The binder covers a patch of a DUF3052 domain-containing protein from Bacteroidota, made of short helical stretches, the loops beside them and a few strand residues. One side of the patch offers prolines, aromatic rings and exposed backbone, while the other is rich in charged side chains. All structures and outcomes here come from a predictive model rather than from measurement, and real binding may differ.

Target sequence: MKDLLRKLRYKDQQRILVLNADKGVVERLKKDNPELVIDTAIDPRFPYGLMLIFVKFMDEVDEMAPKAIHNLVADGHLWFAYPRRGNGKNGSDLDRDHGWGMLLDRGFDRVERIVINDDWAALRFRNIRFIKSARYR

Starting binder: MKFKKKPKTPEEVREFRRQLFVEFQEVKQEVFEIKITKEELKKIKEEYREEIKKFIDNPEDFKELVKELDEFFDVLEENYEGYKELKKEQEKK

Computed backbone of the complex, before any changes:
């Protein structure tokens, strides 16, 4: 009984953000918790505790990361989903190690990777203040 | 601000930016919790502007950092009343 919300470290958030996801992913999340409010656009007044943002290209990371970070609570769960290693035809310039400079420059670093489905993996970024190694300061 | 030396290399400027944004997250959380007033927020923004000015000599780096500062703090100011209303709603529960 593994569900996507558990993989995303969901706890008790009543309202989360999911951007640019395929409808199947959103439907899966709603099935896992029908009472969960899922925003598919940022509410600028709402501090989110969990975000899942689908990106294919570094330009999308550069655009969306500042906006996401701005609405994230302290040590909230920030996930960026990216295409899994392509068959060479997806055209993505993202992978686990590359394309995340905007997040790194804003003091967030990768702490976890999960698989969402055959097409998508996700990385969790965490404010370096909360990462146990002092070297990330 | 607690920066000790002027950054000299591009990597040092990136580290200055990283530390700056870590501090911005702390300010943001206090705004979310309504622990600082809108007037205090404006003062804090100007204090960060002076710190950037004090430590950043390269005009292009300065311009970009100030743009990032303004964008970050202006959004907080624009939504301040929304944060207050949300907190008030949560306290009624």

The binder lays its first and third helices across this surface. The starting design is the first reference, and each variant is built on and compared with the best design so far.

## Variant 1: E26Q

Binder E26, on helix 1, forms a salt bridge with target R129. Should E26Q be adopted, the target is predicted to be held more weakly. Glutamine still lies against R129 but has no charge to pair with it, which probably explains the loss.

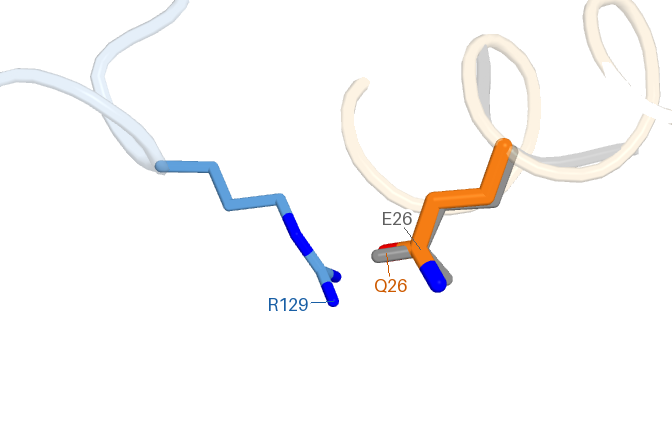
E26Q beside target R129, with the old side chain in gray, the new one in orange and target residues in blue, as in all close-ups. Here and below, any dashes link polar atoms that lie close in one sampled model; the text counts only contacts that most of the models share.

## Variant 2: K28L and N79V

Binder K28 hydrogen-bonds to the backbone of target I69 and L72 and rests on H70, while N79, on helix 3, touches target P44. With both edits, predicted binding drops sharply. The model no longer places the binder reliably. Leucine cannot replace the lysine's hydrogen bonds, a plausible cause, though N79V may share the blame.

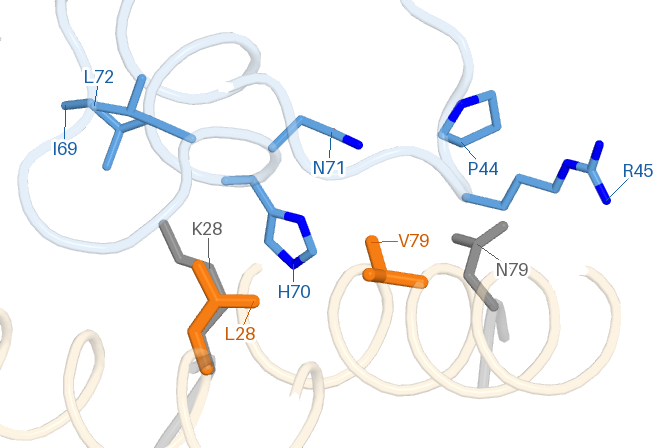
K28L and N79V, laid onto the earlier design's pose, near target P44, I69, H70 and L72.

## Variant 3: R18Q and V22H

Binder R18 lies against target L104 and D105, and V22 against I128 and R129. If these edits are applied, binding is expected to fall steeply. Again the binder's placement is uncertain. Losing arginine's reach and charge could be responsible, as could fitting a polar ring into valine's place.

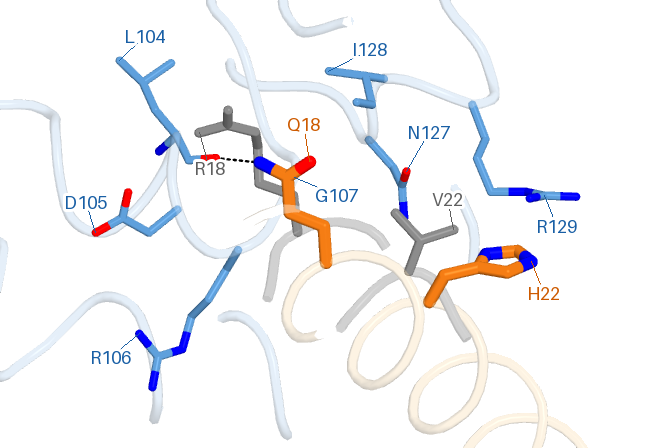
R18Q and V22H near target L104, D105, I128 and R129.

## Variant 4: V22A

Here only binder V22, the neighbor of target I128 and R129, changes. With alanine, the modelled grip on the target is weaker. A22 keeps both contacts and adds a backbone hydrogen bond to target N127, but presumably fills the space less well. Elsewhere, binder K2 comes close to the like-charged R129, and N79 leaves P44.

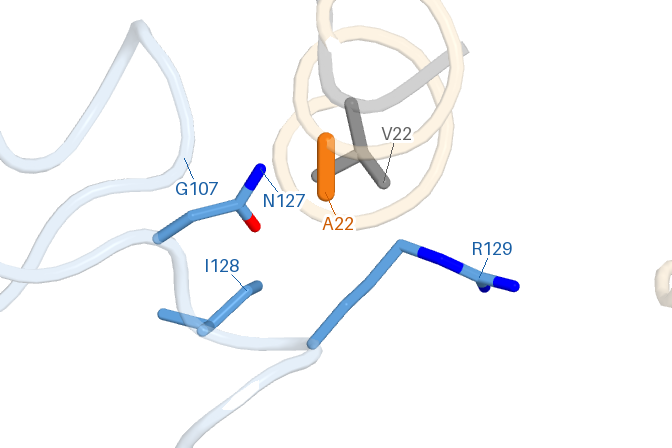
V22A with target N127, I128 and R129.

## Variant 5: E15N

Binder E15, on helix 1, has no consistent contact with the target. On changing it to asparagine, predicted binding goes up, and E15N enters the reference. N15 makes no lasting contact either, but binder R18 gains a hydrogen bond to the backbone of target L104. The effect looks indirect: removing a nearby negative charge may free the arginine to turn toward the target.

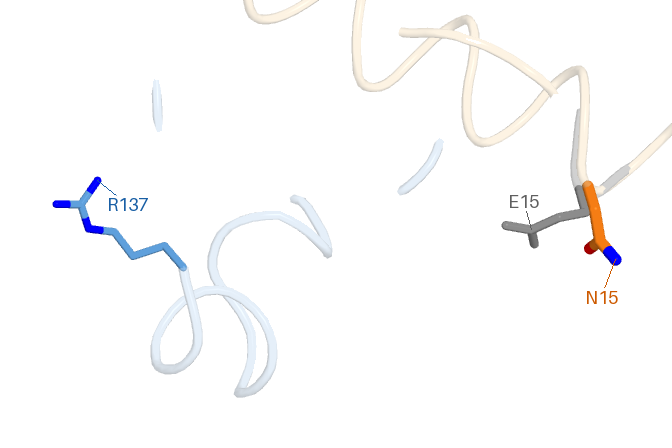
E15N with target R137.

## Variant 6: Q25L

Binder Q25 only grazes target I69, F108 and N127. If Q25L is applied to this reference, computed binding goes down. Leucine settles against I69 and F108, an apparently suitable hydrophobic pairing, so the contacts do not explain the result.

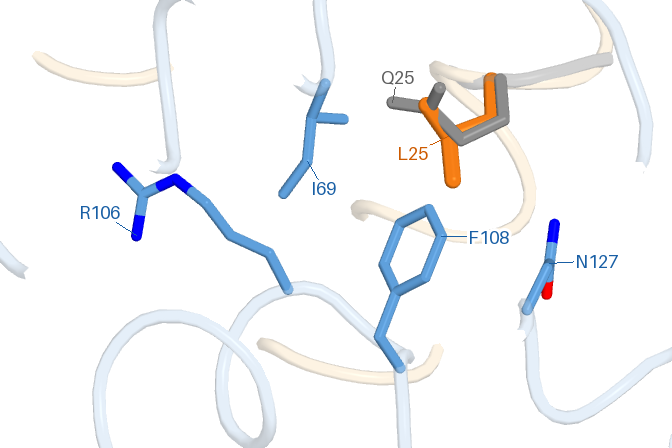
Q25L among target I69, F108 and N127.

## Variant 7: F21W and F32W

Binder F21 rests on target R106, and F32 on P47, N71 and V73. With both tryptophans, the target is expected to be held about as tightly, and the reference stands. W21 stays on R106 and W32 additionally reaches L72. Binder R17 gains a salt bridge to target D105, and K28 a hydrogen bond to the H70 backbone. However, Q29 no longer packs against A74 and F72 loses its hydrogen bond to H70, so gains and losses may cancel.

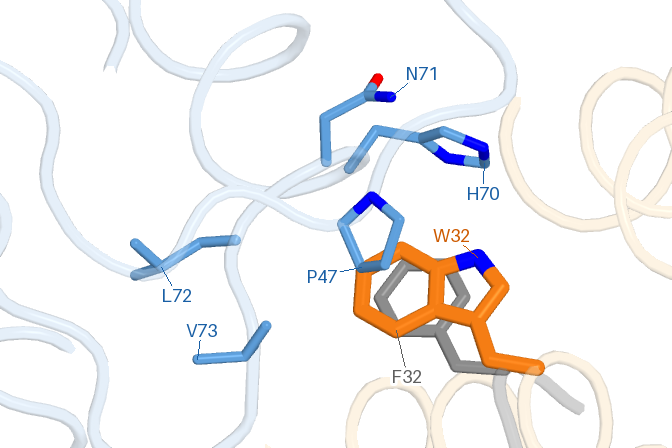
F32W, one of the two edits, with target P47, N71, L72 and V73.

## Variant 8: F32W

Now binder F32, on target P47, N71 and V73, is enlarged alone. Predicted binding drops markedly. W32 again reaches L72 and K28 gains the same hydrogen bond, so the contacts give no clear reason. R17 touches D105 but forms no salt bridge. Comparison with the previous variant suggests that F21W was compensating for a costly F32W.

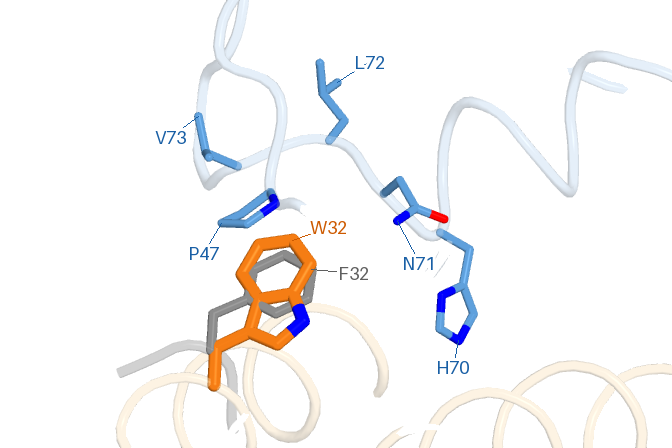
F32W with target P47, H70, N71, L72 and V73.

## Variant 9: Q25L and F32W

These edits replace binder Q25, at the fringe of target I69 and F108, and F32, beside P47, N71 and V73. If both are applied, binding is expected to fall a long way. The new side chains touch what they did separately, but binder Q29 loses both its packing and its hydrogen bond to target A74. Each edit is unfavorable alone on this reference, and neither appears to rescue the other.

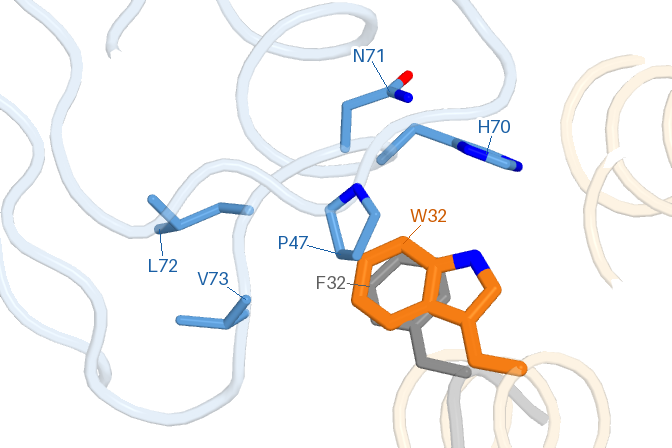
F32W, in the variant also carrying Q25L, with target P47, N71, L72 and V73.

## Variant 10: E68Y

Binder E68, on helix 3, forms a salt bridge with target R106 in the starting design but only brushes it in the current reference. Should E68Y be adopted, the predicted hold is weaker. Tyrosine makes equally little contact, so the cost may lie in removing a negative charge near the arginine.

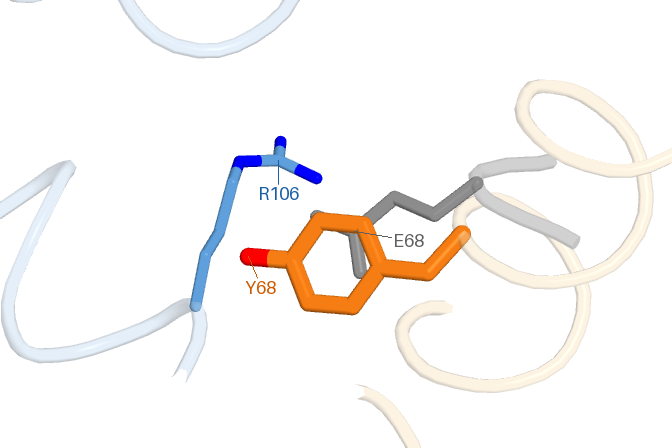
E68Y near target R106.

## Variant 11: Y83T

Binder Y83, on helix 3, lies against target R45. With threonine here, modelled binding goes down sharply. No dependable arrangement of the complex emerges. A short, branched side chain probably cannot replace the broad ring that tyrosine offers the arginine.

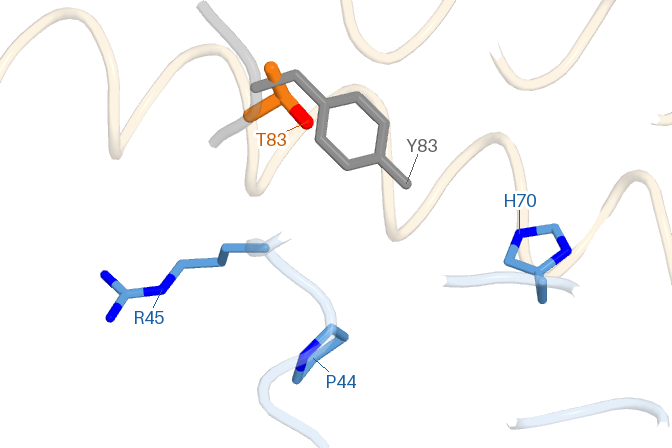
Y83T near target P44, R45 and H70.

## Variant 12: E26K

This edit reverses the charge of binder E26, the salt-bridge partner of target R129. If it is applied, binding is predicted to decline. K26 still touches R129, but now two positive charges sit together. As with E26Q, packing alone seems a poor substitute for the ion pair.

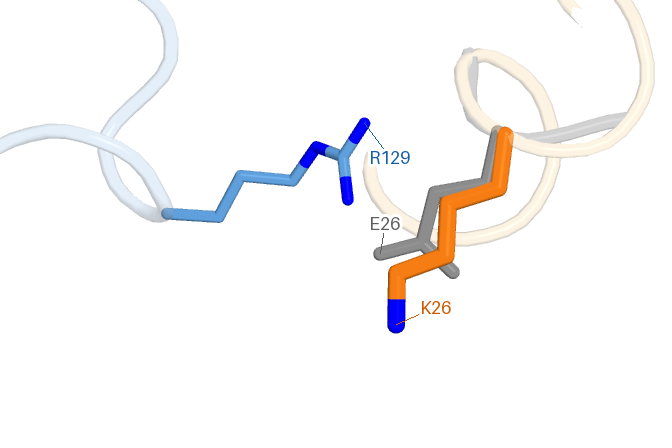
E26K beside target R129.

## Variant 13: F21W and L86Y

Binder F21 sits on target R106, and L86, on helix 3, covers F46 and P47. With both edits, the target is expected to be held more tightly, and both are carried forward. The larger rings keep the same partners, and the salt bridge from binder R17 to target D105 returns, as in the earlier variant containing W21. Tryptophan offers arginine a broad face, and tyrosine suits a phenylalanine and proline surface. Variants 7 and 8 hint that F21W contributes, but L86Y's share is unknown.

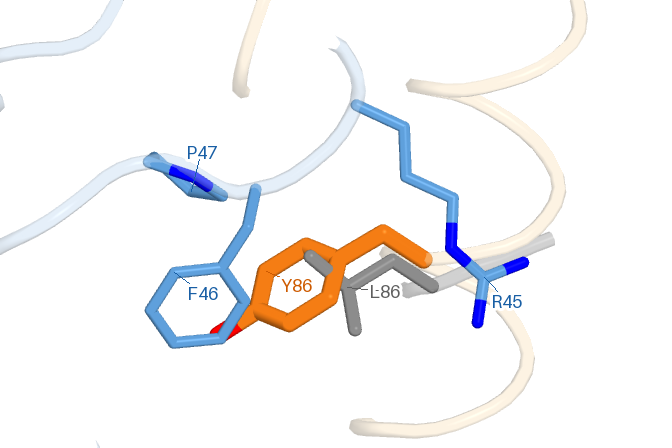
L86Y, one of the two edits, with target R45, F46 and P47.

## Variant 14: F32W

In the new reference, binder F32 touches target P47 and N71. On substituting tryptophan, predicted binding stays about level, and F32 is retained. W32 adds L72 and V73, while binder Q29 loses its hold on target A74, perhaps an even trade. As in variant 7, tryptophan is tolerated here when W21 is present.

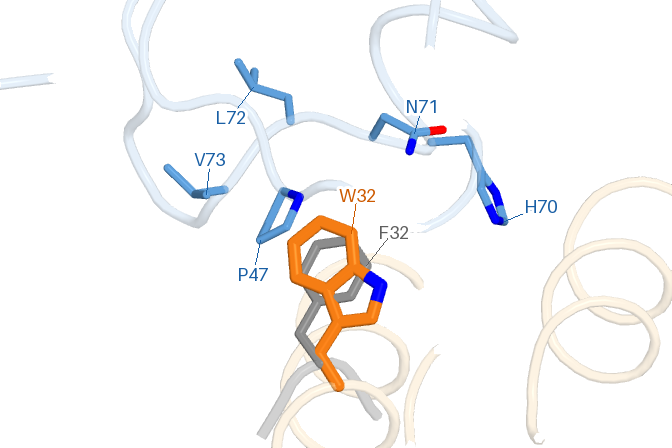
F32W on the updated reference, with target P47, N71, L72 and V73.

## Variant 15: Q25L

Binder Q25 now makes only glancing contact with target I69 and N127. If Q25L is applied here, computed binding goes up, and the edit joins the reference. L25 packs against target F108, while binder R18 gains a hydrogen bond to the F108 backbone and packs against L104 and I128. Leucine also reached F108 in variant 6, where it fared worse, so the benefit may depend on R18 settling in alongside it once W21 and Y86 are present.

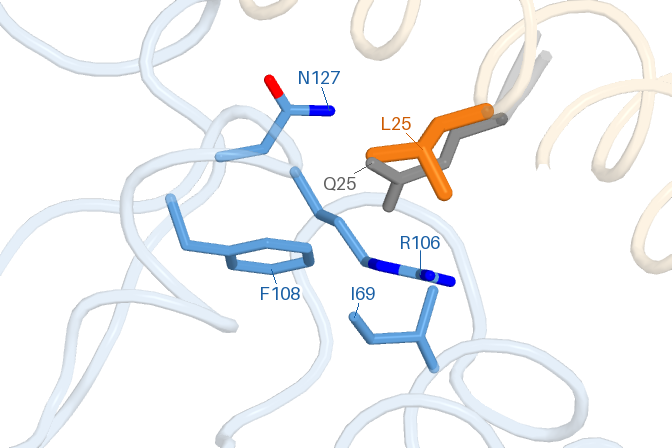
Q25L on the updated reference, with target I69, F108 and N127.

## Variant 16: Q29F

Binder Q29 rests on target A74 and hydrogen-bonds to its backbone. Should Q29F be adopted, the predicted hold is much weaker. Phenylalanine touches V73 and A74 but cannot make that bond. Helix 3 gains contacts with target P44, R45 and H70, while R18 loses those it had just acquired, suggesting that the bulky ring tilts the binder.

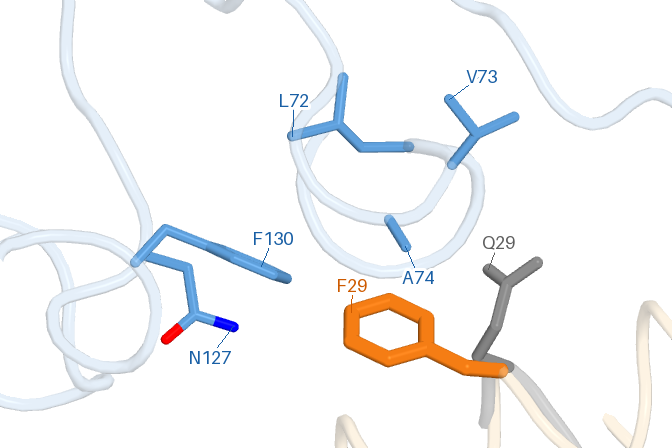
Q29F with target L72, V73 and A74.

## What this surface asks of a binder

The best design carries E15N, F21W, Q25L and L86Y. It is predicted to bind far better than the start, and its interface is modelled with confidence.

Final binder: MKFKKKPKTPEEVRNFRRQLWVEFLEVKQEVFEIKITKEELKKIKEEYREEIKKFIDNPEDFKELVKELDEFFDVLEENYEGYKEYKKEQEKK

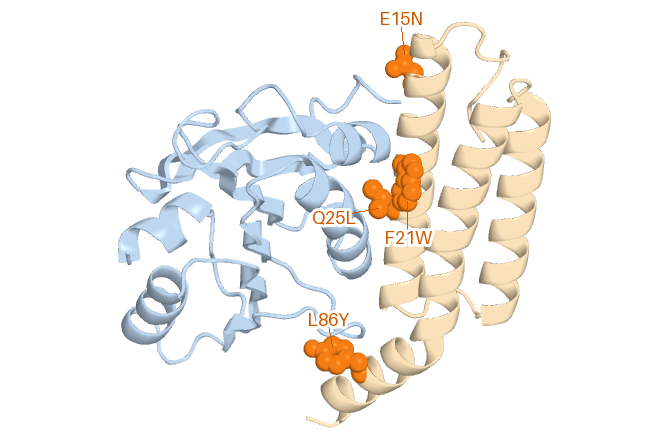
The final complex, with the target in pale blue, the binder in pale orange and the side chains that differ from the start as orange spheres.

On the target's charged side, the predictions favor complementary charges. Binder E26 pairs with target R129, R14 and R17 pair with D105, and R18 reaches the backbone of L104 and F108. Binder E68 is best left acidic, whereas position 15 does better with neutral asparagine. Between these polar contacts, the model favors W21 on target R106, valine at 22 against I128, and L25 on F108, the last only in the background containing W21 and Y86.

On the other side, the predictions favor hydrogen-bond donors at binder positions 28 and 29 for the exposed backbone of target I69, L72 and A74. Around them, binder F72 and V75 cover target H70, and the aromatic F32, Y83 and Y86 cover the loop from R45 to P47.

The changes to avoid, by these predictions, are removing the negative charge at 26, shrinking 22 or 83, and replacing the backbone-binding side chains with hydrophobic ones, although the evidence for K28 comes from a paired edit. Tryptophan at 32 adds contacts but at best breaks even.